# Mutational analysis of a nanobody designed against primosomal protein I

The starting design is a 122-residue nanobody (VHH) modeled against primosomal protein I from Enterobacterales. All structures and effects on binding described here are computed, and none has been tested experimentally. Numbering is sequential along each chain, not by an antibody scheme.

Target: MARIRTIKPEFWTDEDMAEVSEPACLLAIGLLNYADDEGYFNANPKLIKAAVFPIREPSVPIPVLIRELSNCGYLSMFSTPDGKHFGVITNFLKHQVVNKPKESKIKGLPIVPYEYGTDTVQVPLGMDQGSGK

Starting design: EVQLQASGGGFVQPGGSLRLSCAASGSTLSKNAIGWFRQAPGKEREFVSAIFFRGDVSSYYADSVKGRFTISRDNSKNTVYLQMNSLRAEDTATYYCAPLAAWGSANSPAYWGQGTQVTVSS

Modelled complex:
């Protein structure tokens, strides 16, 4: 279930976010509503499309937008042994105030290298987003 | 004045091949990703392919070109290439290369330059 989230003014002055396409920036905002209370989400492109772009069609494929955001440090991406793909919004808890947050059902999953079909995107093994940095 | 220059277009028959080049005269090529886009007359500009080279090098293709086009980078020349094989009439367009960050920007038209024309006809 999507949640109401906030966008702090610092989002607009983040120099790393100036290095992504405008559709990727829109996705970054939409992922705040889609992610759970600890910032984790299912990275299946069909689920992301349904949650963030249910009406409009993004002009750049969602997997490319996700890679833009992971490369600039907004997202960390990982896979599980059953081949599913997930992500987490870096520093989510630094920027969101969540009253009585529900525990993530994704956070504790076993992690393997991010697997990909003919187009490849790699994610560091074992990343569990730091609250630091 | 930092602009990517697309070149290598031309006329080709269906089934033919072309290799496009994207060269930078600046320093921003290596920050994140370079994309190829195309625009046919009367249509909106559309995504073709992207290459990411921050971290591990990876690539992505639009479904309409997957298996036929290959994007690559020559680090020694700071140049990105788009190898287009098995060309079809619907691939006819002006092709542009740009950093993905330029997509959707208010100043995109000035940044895109002239592009390079690819015409596929019998």
């Amino acid at each position: 279930m999507a949640r109401i989230r906030t966008i702090k003014p610092e989002f607009w002055t983040d120099e790393d976010m100036a290095e992504v396409s405008e559709p990727a920036c829109l996705l970054a905002i939409g992922l705040l509503n889609y992610a759970d209370d600890e910032g984790y989400f299912n990275a299946n492109p069909k689920l992301i499309k349904a949650a963030v772009f249910p009406i409009r069609e993004p002009s750049v494929p969602i997997p490319v937008l996700i890679r833009e955001l992971s490369n600039c440090g907004y997202l960390s991406m990982f896979s599980t042994p059953d081949g599913k793909h997930f992500g987490v919004i870096t520093n989510f808890l630094k920027h969101q105030v969540v009253n009585k947050p529900k525990e993530s059902k994704i956070k504790g999953l076993p992690i393997v290298p991010y697997e990909y079909g003919t187009d490849t995107v790699q994610v560091p093994l074992g990343m569990d987003q730091g609250s630091g940095k | 004045e930092v602009q990517l220059q697309a070149s290598g277009g031309g006329f080709v028959q269906p089934g033919g091949s072309l290799r496009l080049s994207c060269a930078a005269s600046g320093s921003t090529l290596s920050k994140n990703a370079i994309g190829w886009f195309r625009q046919a007359p009367g249509k909106e500009r559309e995504f073709v392919s992207a290459i990411f080279f921050r971290g591990d090098v990876s690539s992505y293709y639009a479904d309409s070109v997957k298996g036929r086009f290959t994007i690559s980078r020559d680090n020694s020349k700071n140049t990105v290439y788009l190898q287009m094989n098995s060309l079809r009439a619907e691939d006819t367009a002006t092709y542009y290369c740009a950093p993905l960050a330029a997509w959707g920007s208010a100043n995109s038209p000035a940044y895109w330059g002239q592009g390079t024309q690819v015409t596929v006809s019998s």

The nanobody lays Phe47, Phe52 and Tyr60 over target residues from Val60 to Glu68, all three touching Val64. Its CDR2 hydrogen-bonds to target Arg67 and Asn71, while CDR3 reaches Glu19, Glu22, Ser59 and Val60. Binder Asn32 bonds to target Glu19 and Asn71, and binder Lys66 forms a salt bridge with Asp119. This design is the initial running best, and all mutations are in the binder.

## 1. Ala50→Pro and Ser105→Tyr

With Ala50→Pro and Ser105→Tyr, predicted affinity falls sharply. Ala50 only grazes target Val64, and Ser105 makes a backbone hydrogen bond to target Glu22. The variant has no reliable pose, so distortion by proline and crowding by tyrosine remain conjectures.

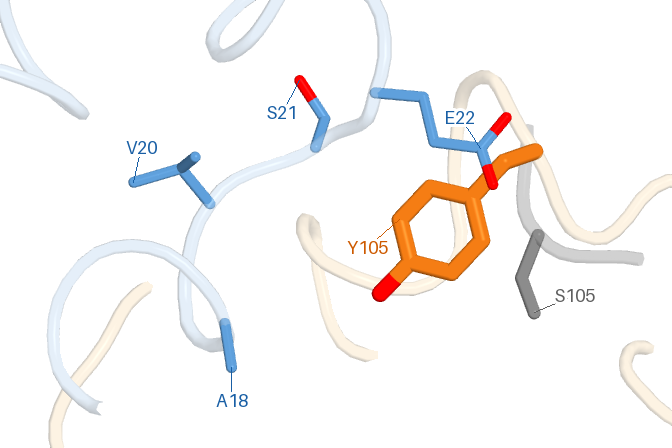
Ser105→Tyr, overlaid on the earlier pose near target Ala18, Val20, Ser21 and Glu22, with the old side chain gray, the new one orange and target residues blue. In every panel, a dashed line is a polar contact in that particular model; the text goes by what most predictions agree on, which may be fewer bonds.

## 2. Ser58→Gly and Ala101→Tyr

The Ser58→Gly, Ala101→Tyr variant is predicted to be strongly detrimental and cannot be placed with confidence. Glycine removes the hydroxyl available to bond with target Arg67, while tyrosine adds bulk where Ala101 rests against target Glu19. Either could be responsible.

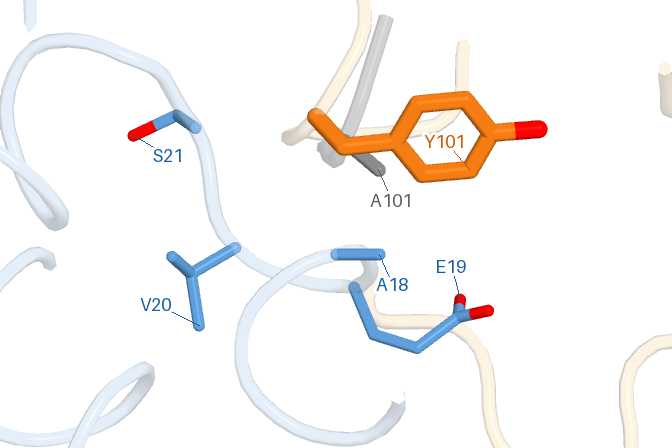
Ala101→Tyr beside target Ala18, Glu19, Val20 and Ser21.

## 3. Ala101→Asp and Ser105→Gly

Ala101→Asp with Ser105→Gly gives a large predicted regression from the running best. Aspartate brings negative charge toward target Glu19, and glycine may loosen the backbone that bonds to target Glu22. No dependable pose emerges to test either inference.

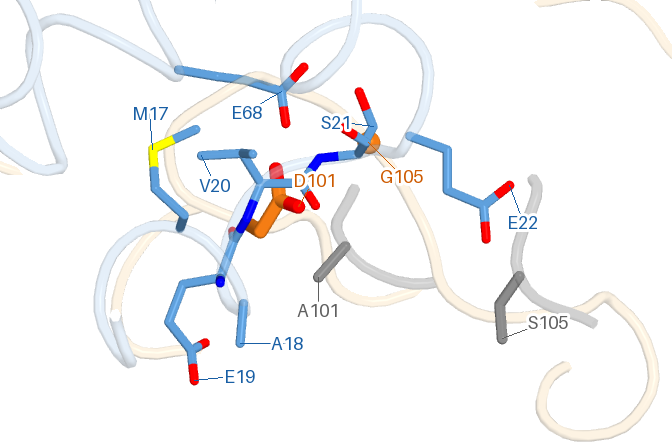
Ala101→Asp and Ser105→Gly, overlaid on the earlier pose near target residues Met17 to Glu22 and Glu68.

## 4. Asp56→Asn and Leu100→Ala

With Asp56→Asn and Leu100→Ala, predicted affinity rises. The pose shifts, and position 100 trades packing on target Glu68 for a backbone-to-backbone hydrogen bond with Ser21. Binder Trp103 gains contact with Val64 and Glu68, giving up Pro23 and its bonds to target Glu22 and Ser59. Position 56 loses its backbone bond to Arg67 and only brushes Arg67 and Glu115. Removing leucine may let the tryptophan settle against the helix, although neither mutation is tested alone. Both are carried forward.

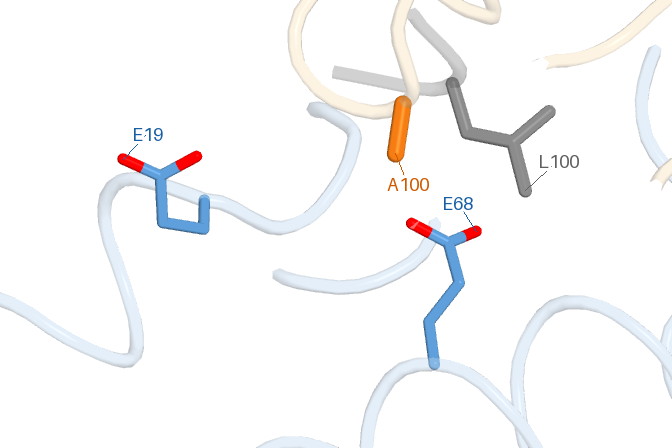
Leu100→Ala near target Glu19 and Glu68, with the old binder overlaid on the new pose.

## 5. Arg54→Tyr and Ser59→His

Modeling rates Arg54→Tyr with Ser59→His as strongly detrimental. In the running best, Arg54 lies against target Asn71 and bonds to its backbone, and binder Ser59 shares a backbone hydrogen bond with target Asp119. Both anchors disappear as the pose moves. Tyr54 just reaches target Tyr40 and Ser76, and His59 finds no lasting partner.

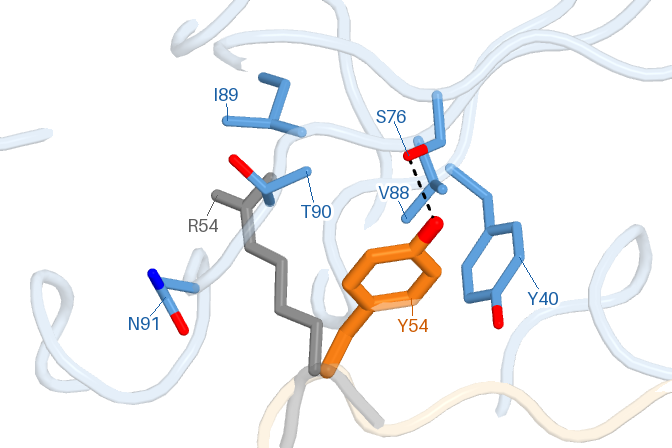
Arg54→Tyr near target Tyr40, Ser76 and Val88 to Asn91, with the old binder overlaid on the new pose.

## 6. Ala100→Ile and Ala101→Ser

Ala100→Ile with Ala101→Ser shows essentially no predicted change from the running best, which is retained. In a shifted pose, Ile100 packs against target Val20, Ser21 and Glu68 in place of the Ser21 backbone bond. Ser101 loses alanine's faint contacts, and binder Arg54 loses its bond to Asn71. The added packing may offset these losses.

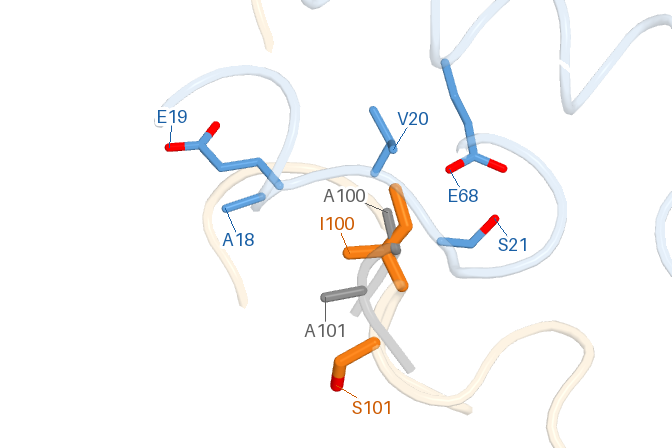
Ala100→Ile and Ala101→Ser beside target Ala18 to Ser21 and Glu68.

## 7. Arg54→Glu and Ala101→Gly

With Arg54→Glu and Ala101→Gly, expected affinity drops steeply. Glu54 keeps only marginal contact with target Asn71. The binder repositions, so that Gly101 and Ala102 bond through their backbones to target Ser59, and binder Phe37 and Phe47 gain packing. These gains apparently cannot replace the lost contacts of Phe52 with Glu68, Ala100 with Ser21 and Trp103 with Val60.

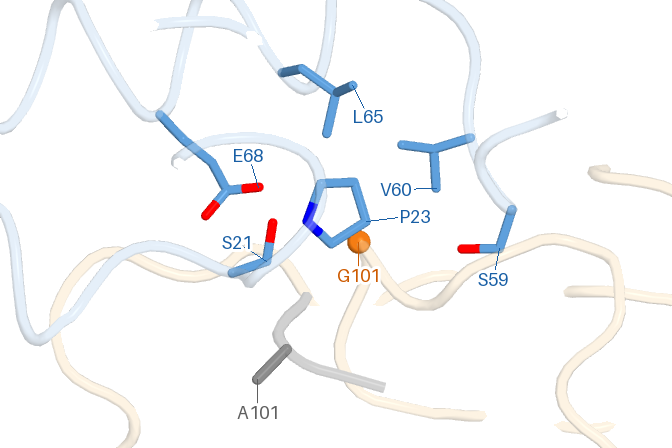
Ala101→Gly near target Ser21, Pro23, Ser59, Val60 and Glu68, with the old binder overlaid on the new pose.

## 8. Ile51→Asp and Ser59→Arg

The computed verdict on Ile51→Asp with Ser59→Arg is strongly unfavorable, with no convincing pose. Ile51 makes no stable target contact but usually faces a nanobody's core, where a charge would be costly. Arginine might also disturb the backbone bond from position 59 to target Asp119.

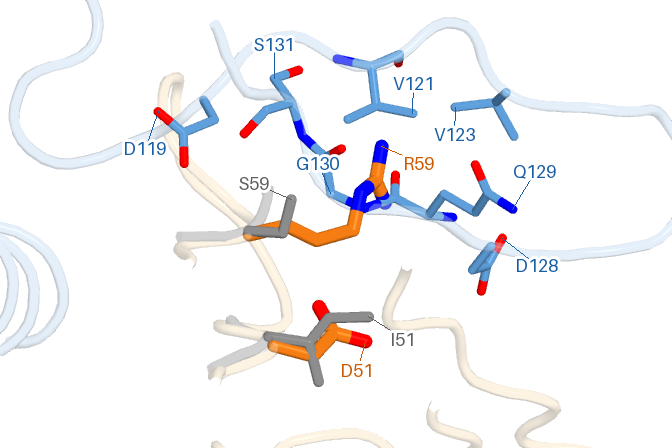
Ser59→Arg and Ile51→Asp, overlaid on the earlier pose near target Asp119, Val121 and Asp128 to Ser131.

## 9. Arg54→Thr and Ser59→Gln

Arg54→Thr with Ser59→Gln is predicted to fall far behind the running best. The original residues hold target Asn71 and Asp119, respectively. Both replacements can form hydrogen bonds, but the placement is too uncertain for contacts to explain the loss.

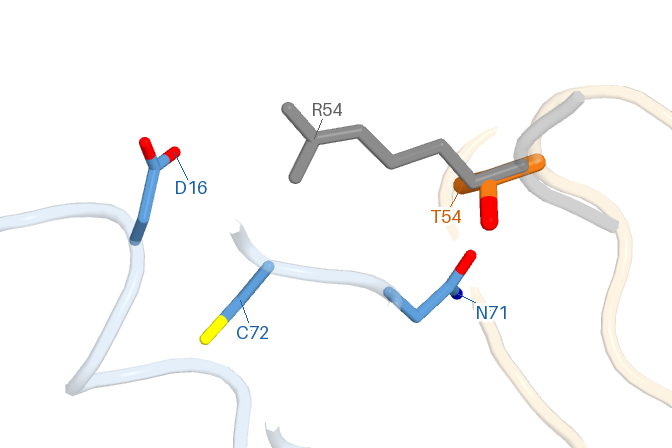
Arg54→Thr, overlaid on the earlier pose near target Asp16, Asn71 and Cys72.

## 10. Ser59→Val and Ser105→Gly

With Ser59→Val and Ser105→Gly, predicted affinity stays about where it was, and neither is kept. The pose shifts, and Val59 exchanges the Asp119 bond for glancing contacts with target Arg67, Gly117, Thr118 and Thr120. Gly105, like serine, only skims target Glu22. The Asp119 bond therefore appears dispensable here.

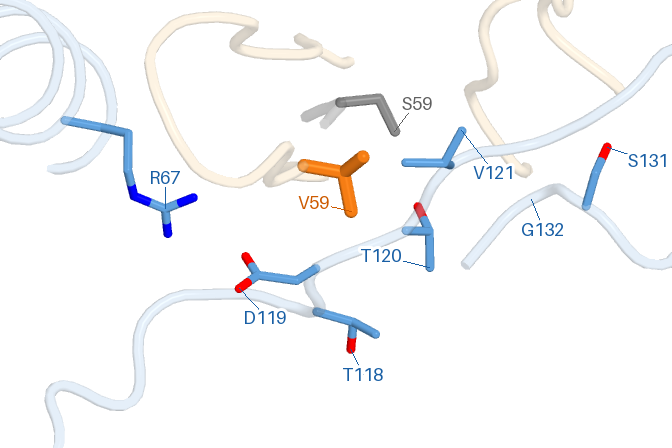
Ser59→Val beside target Arg67, Thr118 to Val121, Ser131 and Gly132.

## 11. Ile34→Val and Ala100→Leu

The Ile34→Val, Ala100→Leu variant is modeled as detrimental. Position 34 has no consistent target contact in either form. Leu100 returns to target Glu68, the Ser21 backbone bond goes, and binder Trp103 loses Val64 and Glu68. This partial reversal of candidate 4 suggests that leucine competes with the tryptophan, though Val34 may contribute.

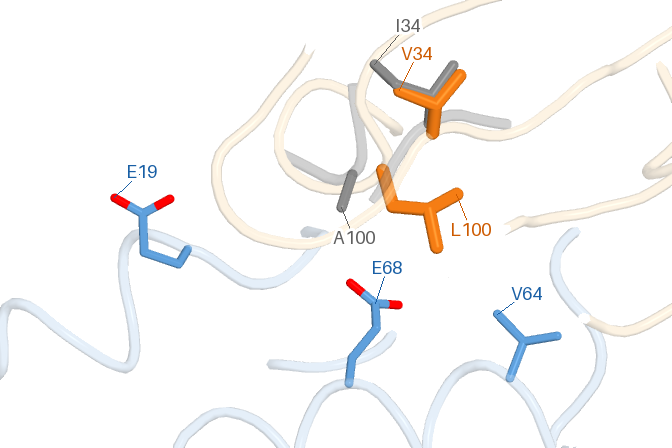
Ala100→Leu and Ile34→Val, with target Glu19, Val64 and Glu68.

## 12. Phe52→Asn and Ser59→Asp

Phe52→Asn with Ser59→Asp marks a severe predicted regression, leaving the pose unresolved. Asparagine removes a ring that covers target Val64, Arg67 and Glu68, and aspartate puts a like charge near target Asp119. Either is a plausible cause.

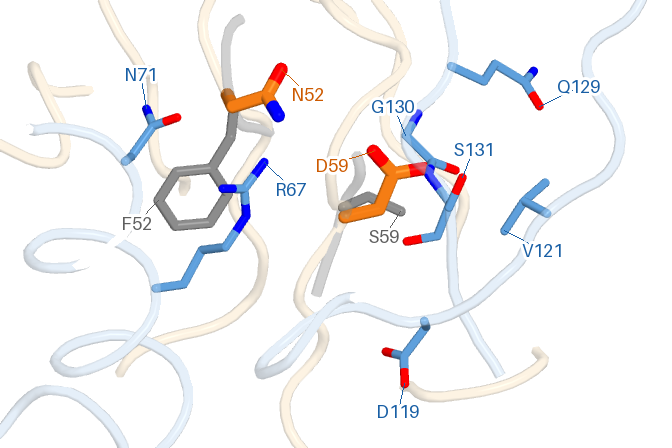
Phe52→Asn and Ser59→Asp, overlaid on the earlier pose near target Arg67, Asn71, Asp119 and Val121.

## 13. Arg54→Leu and Ser59→Lys

With Arg54→Leu and Ser59→Lys, computed affinity falls a long way, and no trustworthy pose is found. Leucine's side chain cannot hydrogen-bond to target Asn71, and lysine is much longer than the serine beside target Asp119. Their effects cannot be separated.

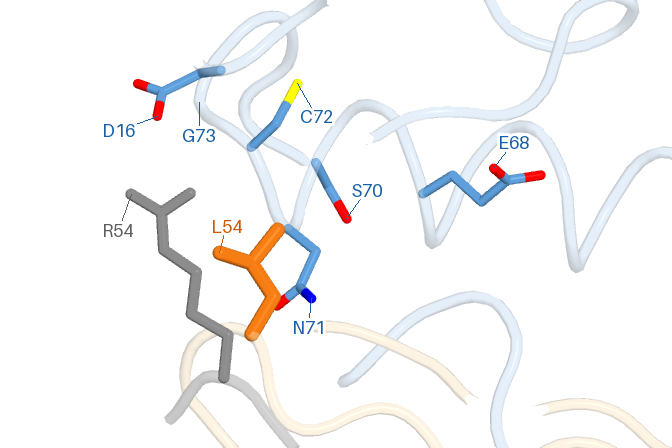
Arg54→Leu, overlaid on the earlier pose near target Asp16, Glu68 and Ser70 to Gly73.

## 14. Ile51→Leu and Val57→Thr

Ile51→Leu with Val57→Thr is predicted to be inconsequential, and the running best stands. Neither original residue touches the target consistently. Although the pose shifts, Leu51 stays clear and Thr57 merely grazes target Val121, as might be expected of similarly sized replacements outside the main interface.

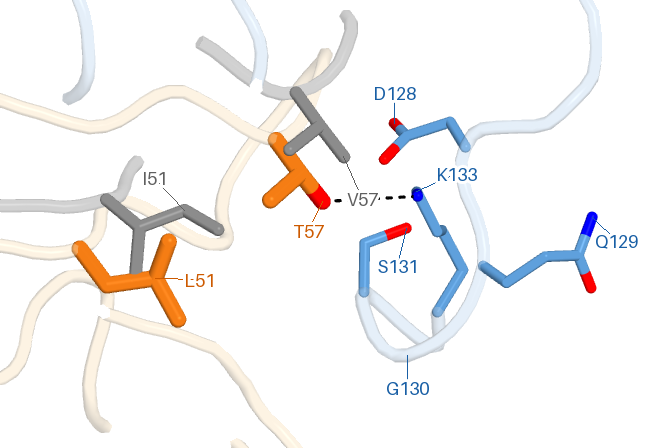
Val57→Thr and Ile51→Leu, with target Asp128 to Ser131 and Lys133.

## 15. Arg54→Ser and Ser58→Glu

Arg54→Ser with Ser58→Glu gives a predicted improvement on the running best. Ser54 maintains hydrogen bonding to target Asn71 and adds a backbone bond to Arg67. Glu58 replaces serine's hydrogen bond to Arg67 with a salt bridge and packs against target Tyr116. The pair plausibly complements Arg67 better, adding a negative charge while removing a positive one, although their separate contributions are unknown. Both are kept.

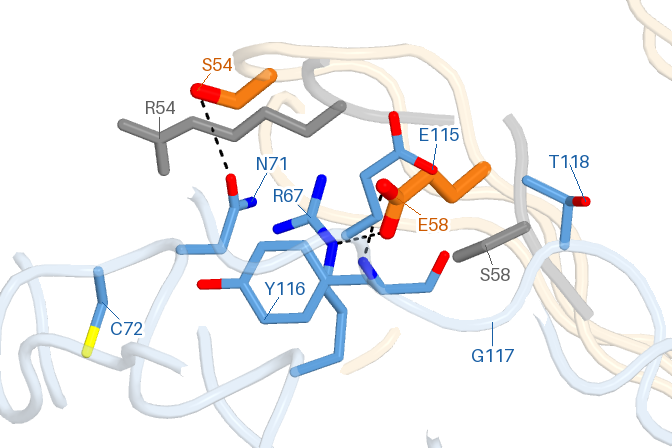
Ser58→Glu and Arg54→Ser beside target Arg67, Asn71, Cys72 and Glu115 to Thr118.

## The best design

Candidate 15 is the best overall, carrying Arg54→Ser, Asp56→Asn, Ser58→Glu and Leu100→Ala. It is predicted to bind far better than the starting design, with moderate confidence in the interface.

Final design: EVQLQASGGGFVQPGGSLRLSCAASGSTLSKNAIGWFRQAPGKEREFVSAIFFSGNVESYYADSVKGRFTISRDNSKNTVYLQMNSLRAEDTATYYCAPAAAWGSANSPAYWGQGTQVTVSS

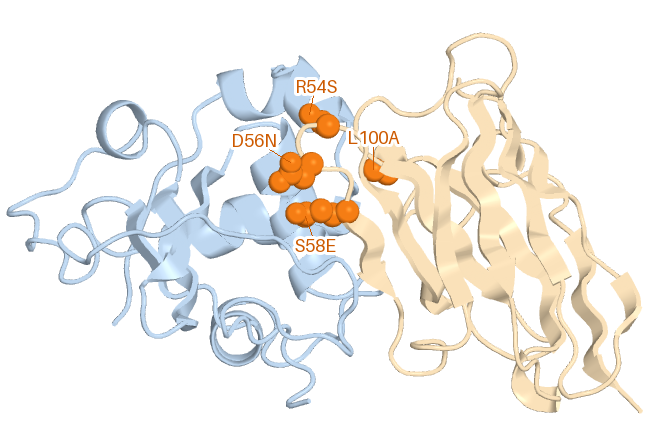
The final complex, with the target pale blue, the binder pale orange and side chains that differ from the start as orange spheres.

## What the target wants from a binder

The predictions favor aromatic cover over target Val60, Pro61, Val64 and the adjoining Arg67 and Glu68, supplied by binder Phe37, Phe47, Phe52, Tyr60 and Trp103. Around this core they favor polar partners: glutamate at 58 and the backbones of 54 and 56 for target Arg67, Asn32 and Ser54 for Asn71, and Ser105 for Glu22. Alanine at 100 accompanies a backbone bond to target Ser21 and leaves room for Trp103. Isoleucine is tolerated there alongside Ser101, whereas leucine appears less suitable.

The predictions argue against large or charged residues at binder position 59, and against tyrosine, aspartate or glycine at 101. Proline at 50, aspartate at 51, loss of the Phe52 ring, and tyrosine, glutamate, threonine or leucine at 54 also occur only in much poorer candidates. Because every mutation was tested in a pair, these cautions apply most firmly to the combinations tried.